The target is a phage head-tail adapter protein from Bacteroidota, or possibly one domain of it.

Target sequence: MRAGLLTDTISFYSISNTKSSSGAIIKNKTLVINSRCQVLKNTGKNGVLNSEEFNSNLLEVKVRYNPIINETLIVLLRGKTYKIENIFLNKKDNSYSISLKKVDE

Starting binder sequence: SAALYRELYRVTRELQYLLDRLEATGAGSPILRFVIRHNVATAQRLVARGDPDDEDWAEDIIATARQLRDEVLQ

Computed backbone of the complex, before any changes:
């Protein structure tokens, strides 16, 4: 995959929960990998109300293949947090296409 | 490029050193130690192969290692 098309940085984190001695849930966030990425415009516009809401919260990105990346990871991109909806392996150029849904909005 | 893989090698040594510190002090979660071990193992394979097609992977691991070191040491 050509590096010149990768204009953004995306970070993948593993989230785990542990209980404190008082029983409170503590969320632990561990960096898994930083990757350069290409942000692809997700233009699933169709004018329907639920489409408008979901499409404004959806992104697709392209990163180089890395087997440590999986659907359970949480993503930080451009200061916003996303969950992974889908990962598709592009065998032609050894990249992942990842569908992201915004969490903190 | 040979310079990139020399940097990956250097970073791999730093990650291994960080892992050794975490294990010696009992610090860090099992997930953190797994992530470091996995990245070290991957880096070692990439250095051994020296494949130009993997240079973007090498760059990602270098960036990851630098951030991991900074977050753990801070």
């Amino acid at each position: 995959m050509r590096a010149g098309l990768l204009t953004d940085t995306i970070s993948f984190y593993s989230i785990s929960n542990t209980k404190s001695s008082s029983g409170a849930i503590i969320k632990n966030k561990t960096l898994v990998i930083n990757s350069r990425c290409q942000v692809l415009k997700n233009t699933g516009k169709n004018g329907v109300l639920n489409s408008e809401e979901f499409n404004s919260n959806l992104l697709e990105v392209k990163v180089r293949y890395n087997p440590i990346i999986n659907e359970t990871l949480i993503v930080l991109l451009r200061g916003k947090t996303y969950k992974i909806e889908n990962i598709f392996l592009n065998k032609k150029d050894n990249s992942y296409s990842i569908s992201l849904k915004k969490v903190d909005e | 490029s040979a310079a990139l893989y020399r940097e990956l090698y250097r970073v791999t040594r730093e990650l291994q050193y960080l892992l050794d510190r975490l294990e010696a002090t009992g610090a860090g979660s099992p997930i953190l130690r797994f992530v470091i071990r996995h990245n070290v193992a991957t880096a070692q394979r990439l250095v051994a192969r020296g494949d130009p097609d993997d240079e973007d992977w090498a760059e990602d691991i270098i960036a990851t290692a630098r951030q991991l070191r900074d977050e753990v040491l801070q």

All structures and effects on binding described here are computed, and none has been tested by experiment.

The first step changes the binder by p.Val35Ala, at a helix 2 position that rests against Val32 in a strand of the target. What follows for predicted binding is severe impairment, and the parent sequence, the best design so far, stays as it is. The variant cannot be placed on the target with confidence, so its contacts are unknown. Alanine lacks valine's two methyl branches, and probably leaves a hydrophobic contact underfilled.

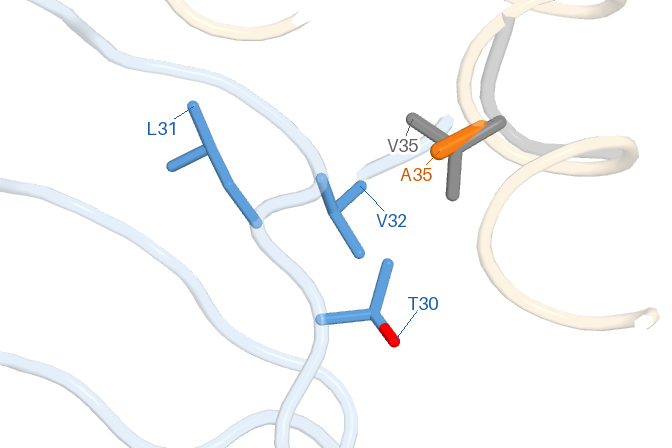
Binder mutation p.Val35Ala beside target Thr30, Leu31 and Val32, with the old side chain gray, the new one orange and target residues blue, as in all the close-ups. Throughout, dashed lines are the polar contacts of just the one model drawn; only those that persist from model to model count as bonds in the text.

Next comes p.Ala63Met in helix 3, where the alanine makes a backbone hydrogen bond to target Asn34. The predicted result is a gain in binding over the parent sequence, and Met63 is carried forward. It keeps the hydrogen bond and adds packing against target Asn34, Ser35 and Arg36. A long, flexible side chain seems to cover strand surface that alanine cannot reach.

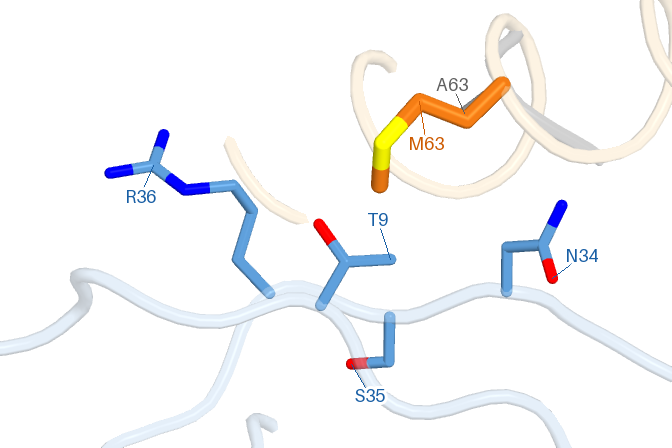
p.Ala63Met with target Thr9, Asn34, Ser35 and Arg36.

The mutation p.Asp60Ser replaces a helix 3 aspartate that lies against target Ser35 and hydrogen-bonds to it and to the backbone of target Arg36. The call on predicted binding: worse, so Asp60 stays. Serine trades these contacts for a hydrogen bond to the backbone of target Asn34. Shorter and uncharged, it probably cannot replace a carboxylate that accepts hydrogen bonds from neighboring residues.

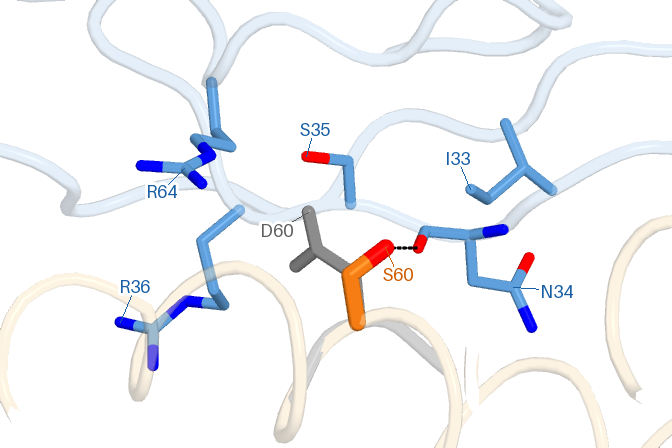
p.Asp60Ser with target Ile33, Asn34, Ser35, Arg36 and Arg64.

Also in helix 3, p.Trp57Glu replaces a ring that packs against target Arg64 and Pro67. With the parent sequence as the baseline, it sharply lowers predicted affinity and is dropped. Glu57 still touches Arg64 but not Pro67. Binder Asp56 gains a salt bridge to target Arg36 while losing its packing on Arg64, and binder Met63 loses contact with target Ser35 and Arg36. An acid might seem a natural partner for arginine, but the broad aromatic face apparently matters more here.

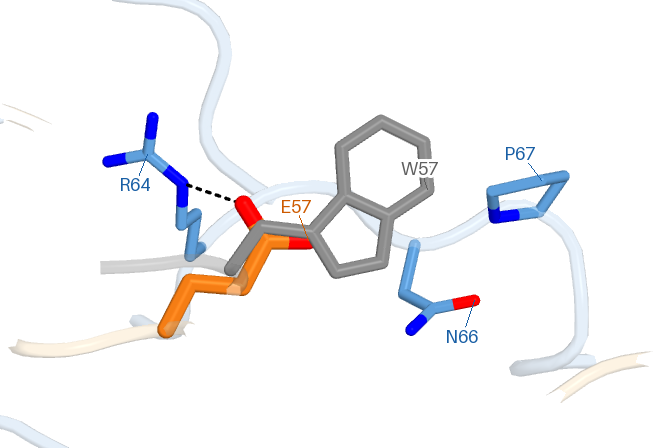
p.Trp57Glu with target Arg64, Asn66 and Pro67.

The following step, p.Asp56Asn + p.Asp60Ala, removes two acids from helix 3. Asp56 leans on target Arg64 and forms a salt bridge with it, while Asp60 hydrogen-bonds to target Ser35 and the Arg36 backbone. Computed for this pair: much weaker binding, so both aspartates remain. No reliable bound arrangement emerges. Asparagine cannot form a salt bridge, and alanine's side chain cannot hydrogen-bond, so either mutation or both could be responsible.

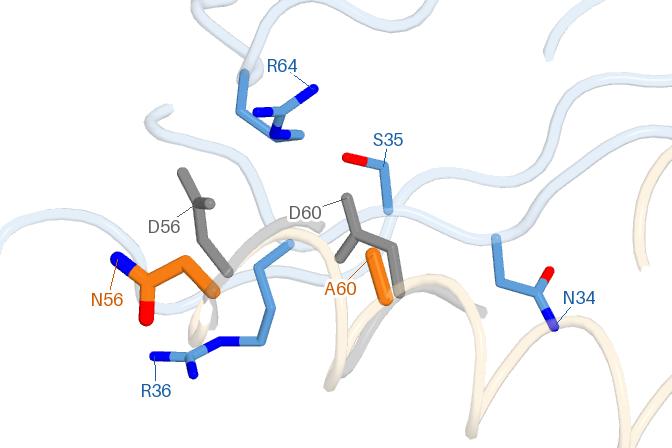
p.Asp56Asn + p.Asp60Ala laid onto the earlier design's pose, with target Asn34, Ser35, Arg36 and Arg64.

With p.Asp56Phe, the binder's partner for target Arg64 changes alone, from an acid to an aromatic ring. Its predicted binding is judged far worse than that of the parent sequence, which is kept. Again the model finds no trustworthy placement. Rings can stack on arginine, but both variants lacking Asp56 fare badly, which suggests that this position needs a compact negative charge.

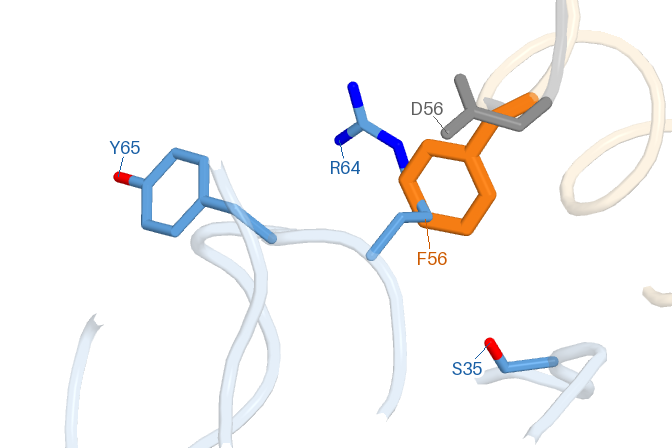
p.Asp56Phe laid onto the earlier design's pose, with target Ser35, Arg64 and Tyr65.

The binder is then changed by p.Pro52Ala, in the loop before helix 3, where the proline has no lasting contact with the target. The model shows essentially no net effect on binding, and Pro52 is retained. Alanine makes no steady contact either, and the loop appears to manage without proline's rigidity.

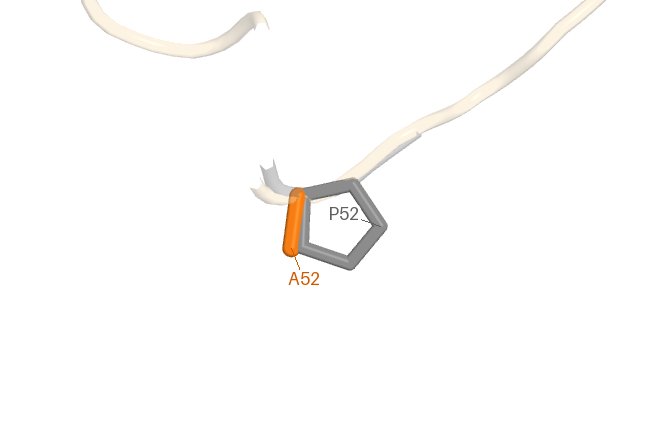
p.Pro52Ala, with no target residue near enough to be drawn.

In p.Phe34Arg + p.Leu68Gln, two hydrophobic binder residues become polar. Phe34, in helix 2, has no persistent target contact, and Leu68, in helix 3, sits against target Leu31. The result is a predicted gain in binding, and both mutations enter the parent sequence. Arg34 also stays clear of the target, whereas Gln68 hydrogen-bonds to the Leu31 backbone and binder Thr64 picks up packing on Leu31. An amide suits the exposed backbone of a strand, which may explain the gain, though the two mutations are not tested separately.

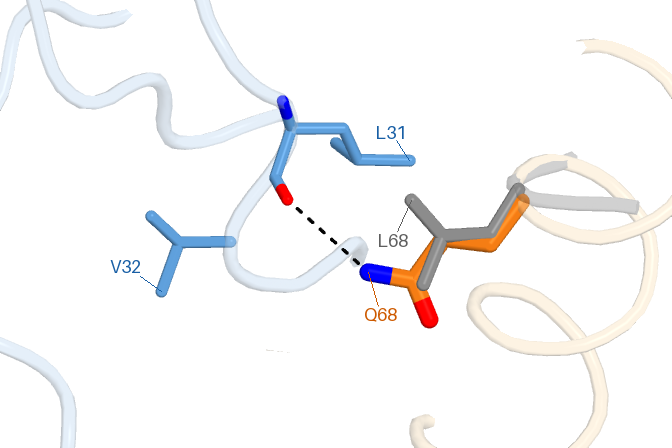
p.Leu68Gln with target Leu31 and Val32.

Two helix 3 positions change in p.Met63Thr + p.Glu71Met. In the current parent sequence, Met63 covers target Thr9, Asn34 and Ser35, while Glu71 only grazes target Leu31. The call on modeled binding: far worse, and neither is kept. Thr63 just brushes Asn34, Met71 finds no steady partner, and binder Trp57 loses target Pro67. Lost reach at position 63 would fit methionine's earlier advantage over alanine, but a cost at position 71 cannot be excluded.

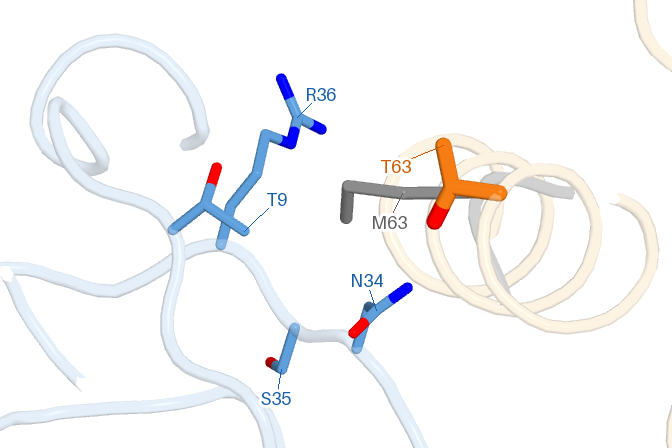
p.Met63Thr with target Thr9, Asn34, Ser35 and Arg36.

The pair p.His38Tyr + p.Ile61Leu alters a helix 2 histidine lying against Ile68 in a target loop, and a helix 3 isoleucine at the fringe of target Ile33. Relative to the parent sequence, it raises predicted affinity, and both mutations are carried forward. Tyr38 and Leu61 keep much the same contacts, and binder Thr64 loses its packing on target Leu31, so the contacts do not explain the gain. A larger ring may suit Ile68, or leucine may favor the helix.

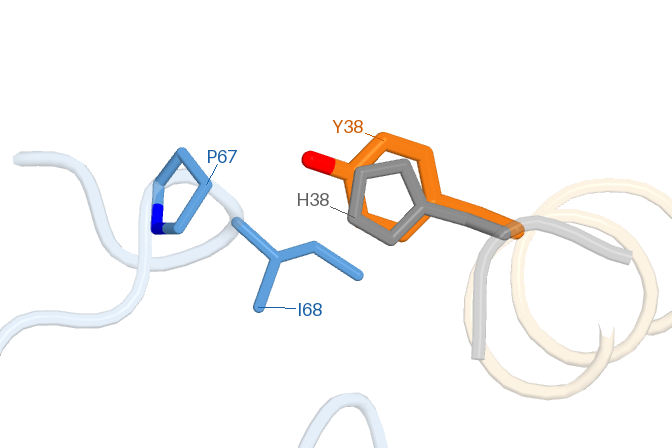
p.His38Tyr with target Pro67 and Ile68.

Next, p.Val35Ala + p.Leu61Ile shortens the binder side chain on target Val32 and restores isoleucine where Leu61 lightly meets target Ile33. Computed for this variant: much weaker binding, so it is set aside. Ala35 still touches Val32, but Ile61 has no consistent contact. Binder Tyr38 gains contacts with target Asn66 and Pro67, while binder Asn39 loses its hydrogen bond to the Val32 backbone and binder Trp57 loses Pro67. Given the first step, Ala35 is the likelier cause.

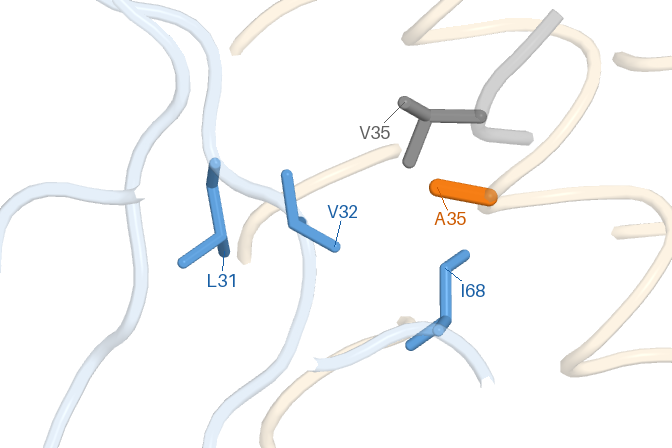
p.Val35Ala with target Leu31, Val32 and Ile68.

In helix 2, p.Arg34Pro + p.Tyr38His replaces an arginine with no steady target contact and returns histidine to the position against target Ile68. Predicted binding is judged far worse, and the parent sequence stands. His38 still packs on Ile68 and Pro34 has no stable partner, so the contacts offer no explanation. Proline lacks the amide hydrogen needed within a helix and may distort the turn carrying binder Val35, although the return to histidine could also contribute.

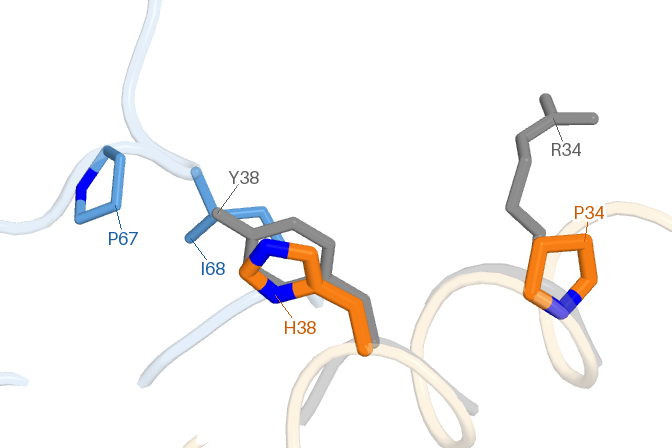
p.Arg34Pro + p.Tyr38His with target Pro67 and Ile68.

The binder is now changed by p.Val35Ala alone, again trimming the residue that meets target Val32. What follows in the model is a large impairment of binding, and Val35 stays. Alanine still reaches Val32, and binder Asp60 gains a salt bridge to target Arg36. However, binder Asp56, Trp57 and Met63 lose packing on target Arg64, Pro67 and Ser35, respectively. This mutation suffices for a large loss without Ile61, perhaps because valine's bulk sets how both helices sit on the target.

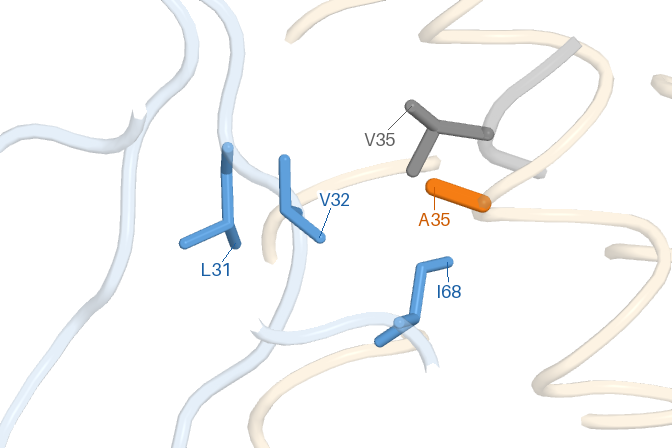
p.Val35Ala with target Leu31, Val32 and Ile68.

The combination p.Val35Ala + p.Trp57Glu alters the binder's contact with target Val32 together with its cover over target Arg64 and Pro67. The result is a heavy predicted loss of binding relative to the parent sequence, which is unchanged. Ala35 keeps Val32 and Glu57 keeps only Arg64. Binder Tyr38 reaches Pro67, but binder Asp60 loses its hydrogen bond to target Ser35, and binder Met63 slips off target Ser35 and Arg36. Each mutation has already been costly alone, and neither appears to offset the other.

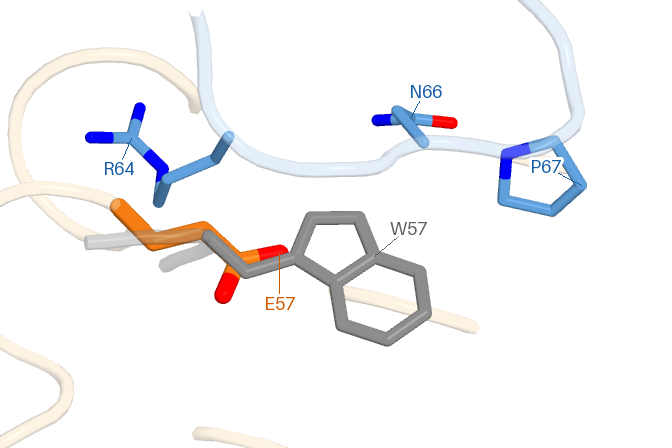
p.Trp57Glu with target Arg64, Asn66 and Pro67.

On the same parent sequence, p.Trp57Glu by itself replaces the ring against target Arg64 and Pro67. The call on predicted binding: far worse, and Trp57 is retained. Glu57 touches only Arg64. New salt bridges link binder Asp56 to target Arg36 and binder Asp60 to both arginines, yet Asp56 and binder Met63 lose packing as in the first test of this mutation. Extra charge pairs, which compete with water, do not seem to repay the loss of close-fitting surface.

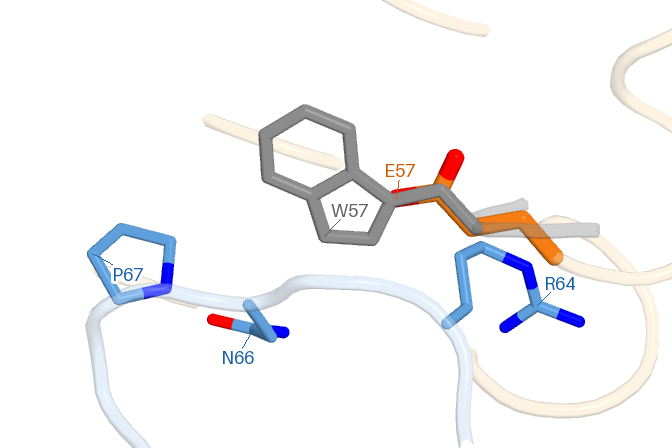
p.Trp57Glu with target Arg64, Asn66 and Pro67.

The mutation p.Tyr38Trp enlarges the helix 2 ring resting on target Ile68. With the parent sequence as the baseline, it leaves predicted affinity about level, so Tyr38 stays. Tryptophan contacts target Pro67 as well as Ile68. There appears to be room for a bigger ring, but the added contact brings no clear benefit.

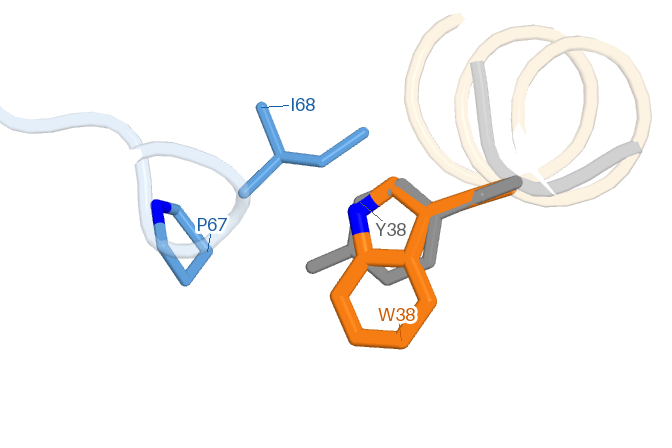
p.Tyr38Trp with target Pro67 and Ile68.

The best design overall carries p.Phe34Arg + p.His38Tyr + p.Ile61Leu + p.Ala63Met + p.Leu68Gln. It is predicted to bind far better than the starting binder, and its interface is modeled with confidence.

Final binder sequence: SAALYRELYRVTRELQYLLDRLEATGAGSPILRRVIRYNVATAQRLVARGDPDDEDWAEDLIMTARQQRDEVLQ

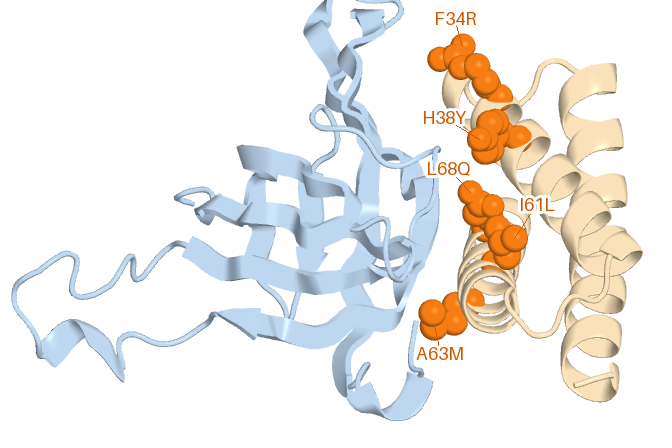
The whole final complex, with the target pale blue, the binder pale orange and side chains that differ from the start as orange spheres.

For this target, the predictions favor a binder that lays two helices along the strand running from Thr30 to Arg36 and also covers Arg64, Pro67 and Ile68. On the binder, they favor valine's hydrophobic bulk at position 35 against target Val32, a broad aromatic ring at 57 over target Arg64 and Pro67, and a long methionine at 63 across target Asn34 to Arg36. Aspartate is preferred at 56, for the salt bridge to target Arg64, and at 60, for hydrogen bonds to target Ser35 and the Arg36 backbone. Tyrosine and tryptophan serve about equally at 38, against target Ile68. Gln68, which bonds to the target's Leu31 backbone, is supported only together with Arg34, and Leu61 only together with Tyr38.

Binder Ile31, Leu32, Asn39, Asp54, Glu59, Thr64 and Gln67 also contact the target, but are never varied, so their preferences are unknown. The predictions argue against shrinking the side chains at 35 and 57, removing the acids at 56 and 60, and probably against threonine at 63 or proline at 34. They also give no reason to trade close packing for additional salt bridges.